# An antibody Fv against a PilZ domain-containing protein

The target, a PilZ domain-containing protein from Echinimonadaceae, poses a problem of mixed chemistry. Its site combines loops and strands and sets hydrophobic side chains among arginines, so a binder must cover nonpolar surface while satisfying nearby polar groups.

Target sequence: MITQGERRNFIRMSVDTPIRVKRLDSGDTISGTCQNLSATGLAVILSEPLKMGEEVEVFIDSTGDNIRPLEATATVLRMDPIEQDQYDVGFEITGYK

Starting Fv: VH: EVQLVQSGAEVKKPGESLKISCKGSGYDFSFGTIGWVRQMPGKGLEWMGIILILHNLKRYSPSFQGQVTISADKSISTAYLQWSSLKASDTAMYYCARIDSETTSLDFWGQGTLVTVSS VL: DIQMTQSPSSLSASVGDRVTITCRASQSISNSLNWYQQKPGKAPKLLIYAASSLQSGVPSRFSGSGSGTDFTLTISSLQPEDFATYYCQQYSNDTFTFGQGTKVEVK

Structure prediction before any mutation:
């Protein structure tokens, strides 16, 4: 059985790349840093919190390491406050564009 | 059934370029991760780097960073290992292997590509 | 980077012997360790994953143990087909470092 926060069935590779997160309900865009990425998920540091289960679009335009641009839909699986204005957010990718 | 089929043996001279291939079948290649491993004659296994195919996300061993290029073409289920200028010390067997997502292990290996670089 | 040191580099053994090979990581890798077998002229074959889990199709005489920094591969009763070189390999922190190998030879 796979539970939230314990889903580790795919290789996650550490990255350090800008990412934009667009809330589907409001259209608001939050900038952040993608910490790691797998075929089915990603972890992001954001300056604003998100709600558990919230649906978003995520965008990575480019990297210096030849990562392909990413445009995908995702759902919040984990939201951990780190310190003031820093949140470690885990996503499950639900669709690729 | 999962298979990784590598391109054939190569005999090259120092300074030449080379691109060897690893074609995967029997699984969803695009969602997979391929690792490359070197084995010099009589020596052990050395990981060279990995590629998460879907995102073209690469990670190289420090010993190989800048020495080789790992790439893939999803449309033909093929990963590549490439040198721009071979050295005699590149003489080795080169394996590709699939990194299994559930166990995080090299569970299927190609047959190897022997590269010989000599003047 | 995480270094993996195997001991011994080689050993001589007879059929029926209990063989133990150790692998030490330069820092804790929890249970993120695999074991492989390689025979001359062949690609390596996965034996053990996650330190102690036996890969499908691998004989039960093979077992793995350990966590953190110290790991052991044990062959409970060596068979003729077990003369080979064995490698540990860690997969922590997006790296896949192999140990230098342990050659198991006929005594």
């Amino acid at each position: 059985m796979i539970t939230q926060g314990e889903r580790r069935n795919f290789i996650r590779m550490s990255v350090d790349t800008p990412i934009r997160v667009k809330r589907l309900d409001s259209g608001d865009t939050i900038s952040g840093t993608c910490q790691n990425l797998s075929a089915t998920g990603l972890a992001v540091i954001l300056s604003e919190p998100l709600k558990m289960g919230e649906e978003v679009e995520v965008f990575i335009d480019s990297t210096g390491d030849n990562i392909r641009p990413l445009e995908a839909t995702a759902t919040v699986l984990r939201m951990d406050p780190i310190e003031q204005d820093q949140y470690d957010v885990g996503f499950e990718i639900t669709g690729y564009k | 059934e999962v298979q990784l089929v590598q391109s054939g043996a190569e005999v090259k001279k120092p300074g030449e370029s080379l691109k060897i291939s690893c074609k995967g079948s029997g699984y969803d290649f695009s969602f997979g991760t391929i690792g490359w491993v070197r084995q010099m004659p009589g020596k052990g296994l050395e990981w060279m780097g990995i590629i998460l195919i879907l995102h073209n996300l690469k990670r190289y061993s420090p010993s190989f960073q800048g020495q080789v290029t790992i790439s893939a073409d999803k449309s033909i289920s093929t990963a590549y290992l490439q040198w721009s200028s071979l050295k005699a010390s590149d003489t080795a067997m080169y394996y590709c292997a699939r990194i299994d997502s559930e166990t995080t292990s090299l569970d299927f290996w190609g047959q190897g590509t022997l590269v010989t670089v000599s003047s | 980077d995480i270094q993996m040191t195997q001991s011994p580099s080689s050993l001589s053994a007879s059929v029926g012997d209990r063989v133990t090979i150790t692998c030490r990581a330069s820092q804790s890798i929890s249970n993120s360790l695999n074991w492989y077998q390689q025979k001359p002229g062949k690609a390596p074959k996965l034996l053990i994953y996650a330190a102690s889990s036996l890969q499908s199709g691998v004989p039960s005489r093979f077992s793995g143990s350990g966590s953190g920094t110290d790991f052991t591969l044990t062959i409970s009763s060596l068979q003729p087909e077990d003369f080979a070189t064995y490698y540990c390999q860690q997969y922590s922190n997006d790296t896949f470092t192999f140990g230098q190998g342990t050659k198991v030879e006929v005594k």

All structures and outcomes here are unverified predictions from a structural model. Binder residues are marked VH or VL and numbered sequentially along each chain; unmarked residues are the target's. Each design is built on, and compared with, the best so far, called the incumbent.

## The heavy-chain loops

The first design carries VH Ser101Pro. This CDR-H3 serine packs against Phe10 and hydrogen-bonds to the Asn9 backbone. Predicted binding is on par with the incumbent, which stays. Proline keeps the Phe10 contact without the hydrogen bond, suggesting that this bond is dispensable.

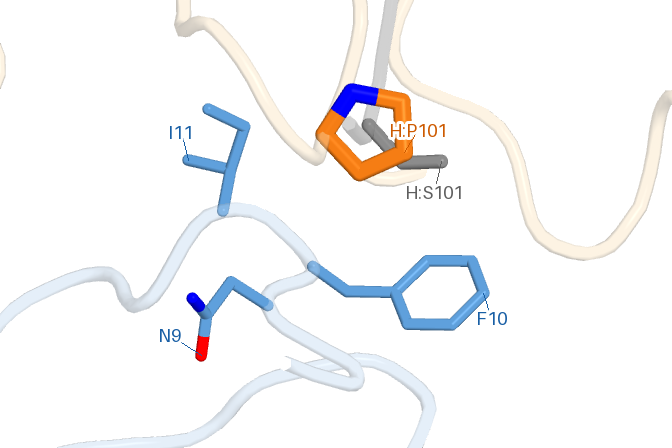
VH Ser101Pro near Asn9, Phe10 and Ile11, with the old side chain gray, the new one orange and target residues blue. In every panel, a dashed line is a polar contact in that particular model; a bond that most other predictions lack is treated as absent in the text.

Next comes VH Thr33Met/His55Leu. In CDR-H1, the threonine touches Ile11. In CDR-H2, the histidine lies against Leu37 and hydrogen-bonds to Tyr96 and the Ser38 and Arg68 backbones. The pair is predicted to reduce binding sharply and is dropped. The model finds no reliable placement for the binder. Leucine cannot replace histidine's side-chain hydrogen bonds, but either mutation could be responsible.

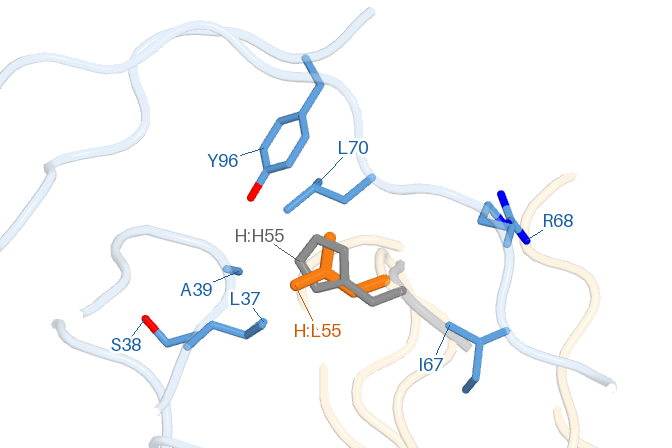
VH His55Leu with Leu37, Ser38, Arg68 and Tyr96.

VH Thr33Val swaps a hydroxyl for a methyl beside Ile11. Modelled association seems to hold, and the incumbent remains. The similarly shaped valine still meets Ile11, so the hydroxyl appears unnecessary. Elsewhere, a Leu37 contact forms while contacts with Asn9, Met13 and Ser14 are lost.

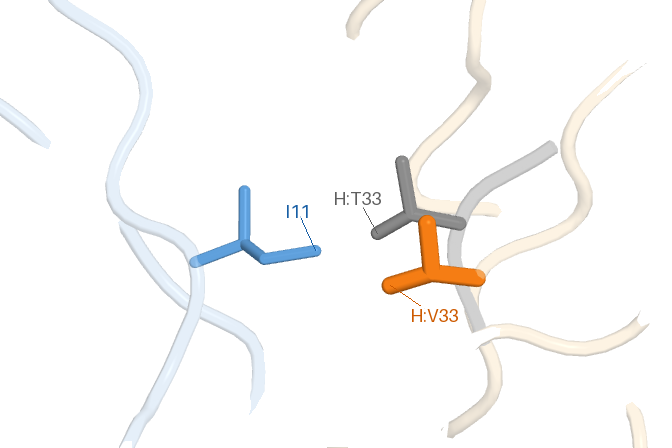
VH Thr33Val beside Ile11.

## The light-chain loops

VL Asp94Glu lengthens a CDR-L3 residue that touches Met13 and hydrogen-bonds to both the backbone and side chain of Ser14. Here predicted binding gets better, and the design becomes the incumbent. Glutamate keeps these contacts, and VH Leu57 now reaches Leu37. The extra methylene may let the carboxylate meet Ser14 with less strain.

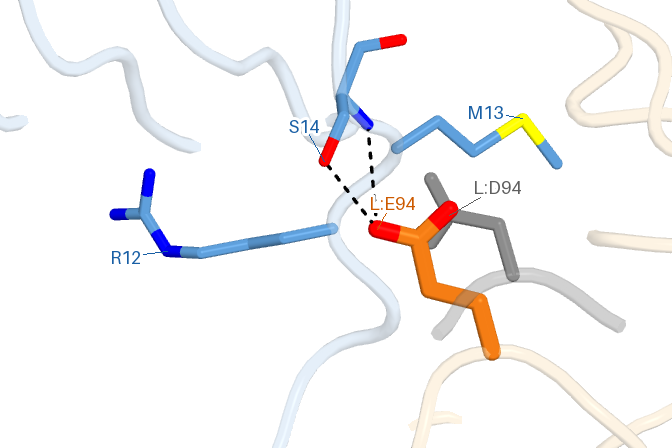
VL Asp94Glu with Arg12, Met13 and Ser14.

VL Ser53Lys alters a CDR-L2 residue with no persistent target contact. The variant keeps its predicted affinity and is not adopted. Lysine also finds no steady partner, which probably explains the indifference.

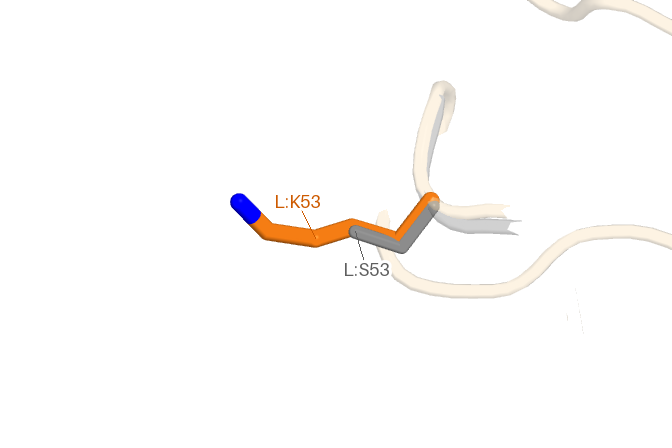
VL Ser53Lys, with the old binder laid onto the new pose and no target residue near enough to draw.

## CDR-H2 and neighbouring CDR-H1

VH Leu54Val shortens a side chain resting on Ala39 and Tyr96, at a position whose backbone hydrogen-bonds to Arg68. The binder is predicted to be tighter and becomes the incumbent. Valine preserves these contacts, and VH His55 recovers its hydrogen bond to Tyr96, which the previous incumbent lacked. A smaller hydrophobe may let the loop settle more closely.

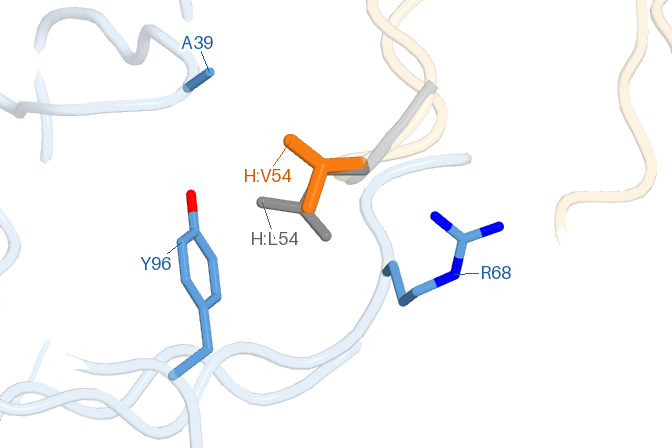
VH Leu54Val with Ala39, Arg68 and Tyr96.

VH Ile53Val trims a residue that engages Arg68 through a backbone hydrogen bond. The mutation does essentially nothing to computed binding, so isoleucine stays. The bond persists, as expected for one that needs no particular side chain.

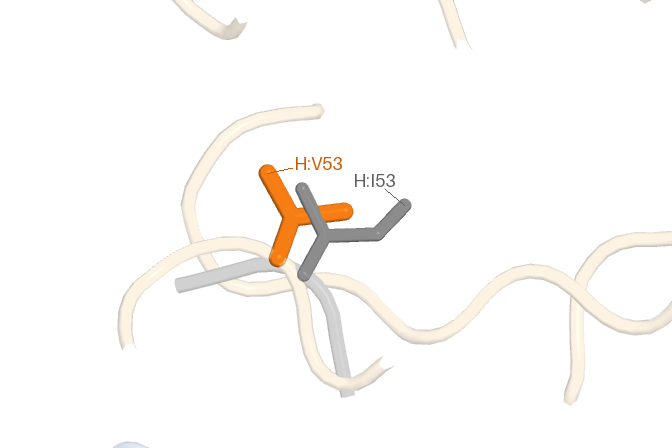
VH Ile53Val, with no target residue close enough to show.

VH Phe31Met/Leu57Ile changes two hydrophobes. The phenylalanine covers Ala39 and Tyr96, while the leucine touches Met13, Val15, Leu37 and Ile67. With both mutations, modelled association seems to improve, and both are carried forward. Methionine keeps the ring's partners, and isoleucine keeps all of leucine's except Val15. Better fit is a plausible cause, although this design cannot apportion the credit.

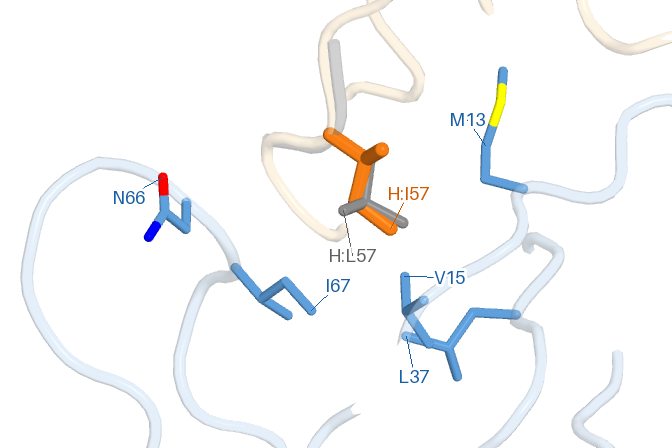
VH Leu57Ile among Met13, Val15, Leu37 and Ile67.

VH Val54Phe puts a ring where valine meets Ala39 and Tyr96. Predicted binding gets much worse, and valine stays. Phenylalanine retains Tyr96 and the backbone bond to Arg68 but leaves Ala39. VH His55 loses Tyr96, and VH Ser101 loses a backbone hydrogen bond it had acquired with Phe10. The ring probably crowds the site.

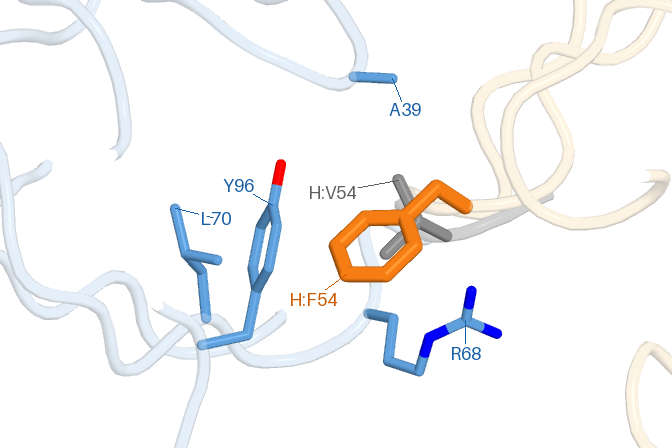
VH Val54Phe with Ala39, Arg68, Leu70 and Tyr96.

VH Val54Asn offers the same Ala39 and Tyr96 surface a small polar group. The variant loses much of its predicted affinity and is discarded. Asparagine hydrogen-bonds to Tyr96 but gives up Ala39, and a salt bridge that the incumbent makes between VH Glu102 and Arg7 disappears. Together, the variants suggest that this position needs both compactness and nonpolar character.

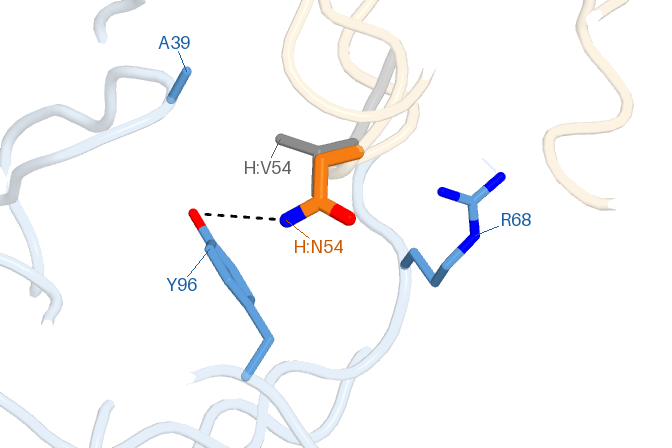
VH Val54Asn with Ala39, Arg68 and Tyr96.

## Contacts along the target's N-terminal loop

VH Thr33Ile/Leu52His replaces the threonine beside Ile11 and the CDR-H2 leucine against Met13 and Ser38. The binder is predicted to be far looser, and neither mutation is kept. Both residues retain their partners. Histidine also reaches Ala39, while VH Val54 loses it and the Arg7 salt bridge breaks. Added bulk or buried polarity may be at fault, but the two mutations cannot be separated.

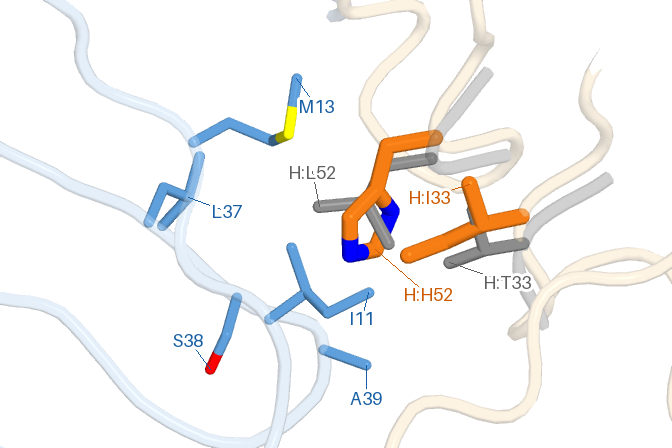
VH Thr33Ile/Leu52His with Ile11, Met13, Ser38 and Ala39.

VH Leu52Phe/Ser101Asn changes that same leucine along with the serine, which now packs against Asn9 and pairs backbone to backbone with Phe10. The pair is predicted to weaken binding greatly and is set aside. Phenylalanine keeps Met13 and Ser38, but asparagine's backbone pairs with Ile11 instead. VH Thr33 loses Ile11, VH Val54 loses Ala39, and the salt bridge opens. Either larger residue might displace the loops.

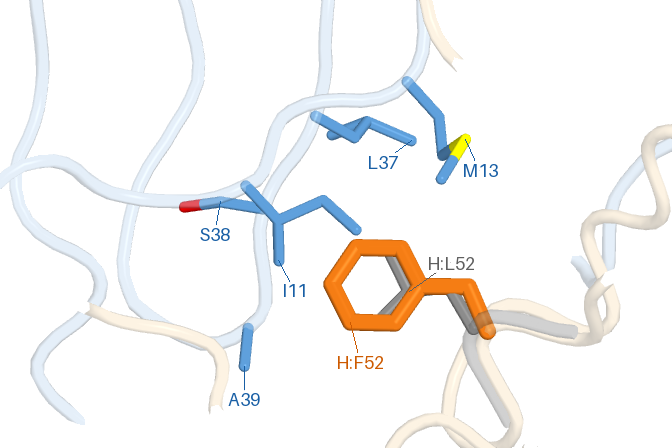
VH Leu52Phe with Ile11, Met13, Ser38 and Ala39.

VH Met31Phe restores the original ring in place of the methionine on Ala39 and Tyr96. Modelled association seems to deteriorate, so methionine stays. Local partners are unchanged, but more distant contacts with Arg7, Asn9 and Ile11 vanish, perhaps because a rigid ring seats the binder differently. This reversal supports a contribution from VH Met31, while that of VH Ile57 remains unresolved.

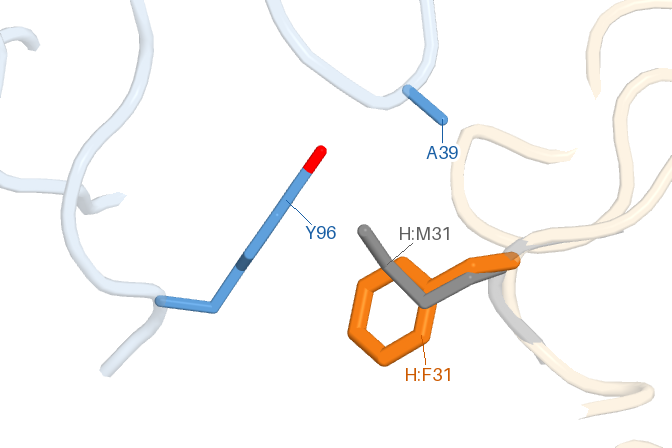
VH Met31Phe against Ala39 and Tyr96.

VH Ser101Leu places a large hydrophobe where serine meets Asn9 and Phe10. Computed binding gets much worse, and the incumbent stands. Leucine abandons both partners for Ile11, while VH Thr33 loses Ile11 and the Arg7 salt bridge is lost. There seems to be too little room for it in serine's place.

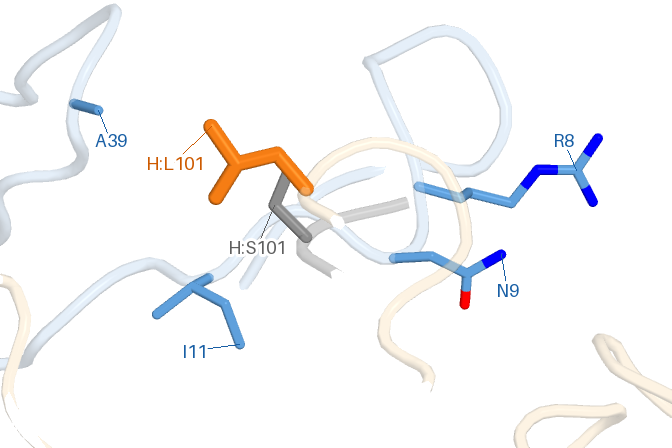
VH Ser101Leu near Arg8, Asn9, Ile11 and Ala39.

VH Asn56Tyr/Ser101Asp combines a mutation at the asparagine lying against Arg68 with another at the serine beside Asn9 and Phe10. The variant loses predicted affinity heavily and is dropped. Tyrosine still touches Arg68, but the backbones of VH Ile53 and VH Val54 release it, and aspartate only grazes the target. Both regions are disturbed, so neither mutation can be singled out.

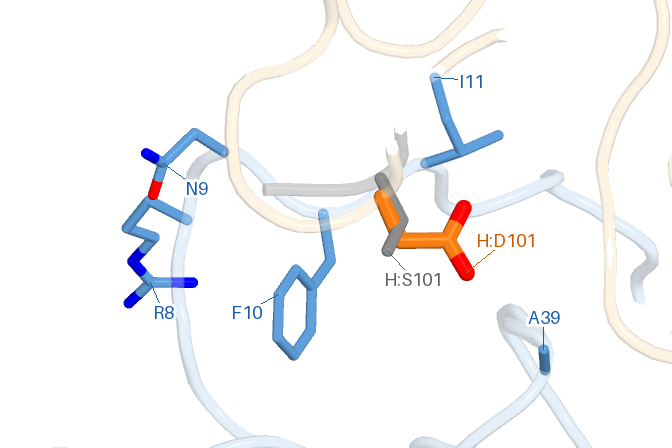
VH Ser101Asp near Asn9, Phe10, Ile11 and Ala39.

VH Ser101Thr adds just a methyl group to the serine that meets Asn9 and Phe10. The binder is predicted to be far looser, and serine stays. Threonine touches Phe10, but the backbone pairing, Asn9 contact and salt bridge are gone. Branching may be hard to fit here. Proline, whose side chain folds back onto the backbone, was tolerated, though in the starting design.

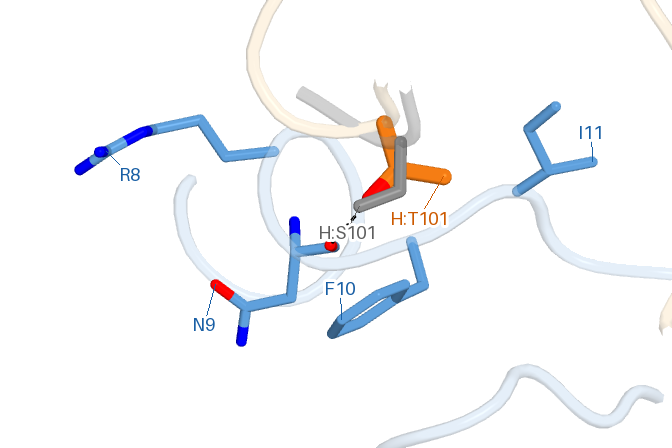
VH Ser101Thr with Arg8, Asn9, Phe10 and Ile11.

VH Leu52Met substitutes an unbranched chain for the leucine on Met13 and Ser38. It is predicted to reduce binding and is not retained. Methionine keeps Ser38 but trades Met13 for Ile11, which VH Thr104 and VL Tyr91 no longer touch, and the salt bridge breaks. Leucine's shape probably fills this space with less disturbance to its neighbours.

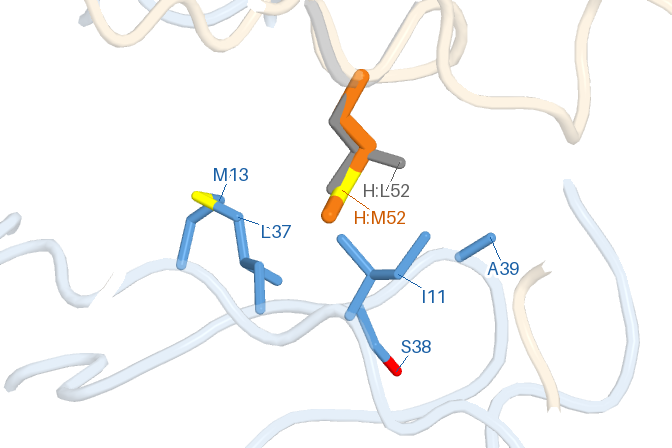
VH Leu52Met with Ile11, Met13, Leu37 and Ser38.

## The whole interface

The best design combines VH Phe31Met/Leu54Val/Leu57Ile with VL Asp94Glu. It is predicted to bind far better than the starting Fv, and its interface is modelled with confidence.

Final Fv: VH: EVQLVQSGAEVKKPGESLKISCKGSGYDFSMGTIGWVRQMPGKGLEWMGIILIVHNIKRYSPSFQGQVTISADKSISTAYLQWSSLKASDTAMYYCARIDSETTSLDFWGQGTLVTVSS VL: DIQMTQSPSSLSASVGDRVTITCRASQSISNSLNWYQQKPGKAPKLLIYAASSLQSGVPSRFSGSGSGTDFTLTISSLQPEDFATYYCQQYSNETFTFGQGTKVEVK

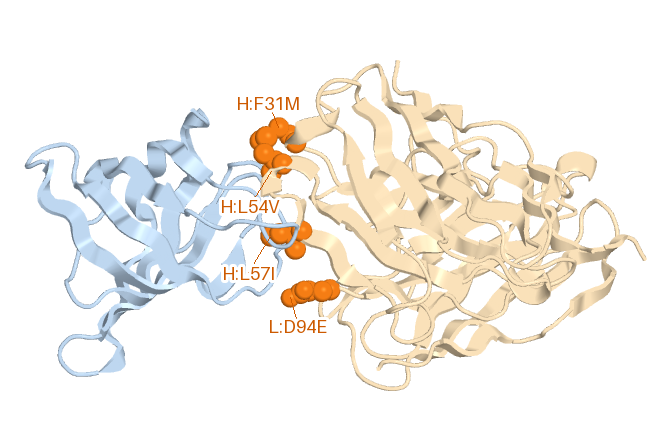
The final complex, with the target pale blue, the binder pale orange and side chains that differ from the start as orange spheres.

The predictions favor well-fitted aliphatic side chains on this target's nonpolar patches: valine at VH 54 and methionine at VH 31 over Ala39 and Tyr96, and leucine at VH 52 against Met13. VH Ile57 covers Met13, Leu37 and Ile67, while threonine or valine at VH 33 suits Ile11.

Among polar contacts, they favor glutamate at VL 94 for Ser14, and a small serine at VH 101 that pairs with the Phe10 backbone beside the salt bridge from VH Glu102 to Arg7. The bonds from VH His55 to Ser38 and Tyr96, and from the CDR-H2 backbone to Arg68, also appear worth preserving, although the histidine was never changed alone.

The models disfavor phenylalanine at VH 31 or 54, asparagine at VH 54, methionine at VH 52, and threonine or leucine at VH 101. A new local contact is a poor guide when it comes with losses elsewhere in the interface.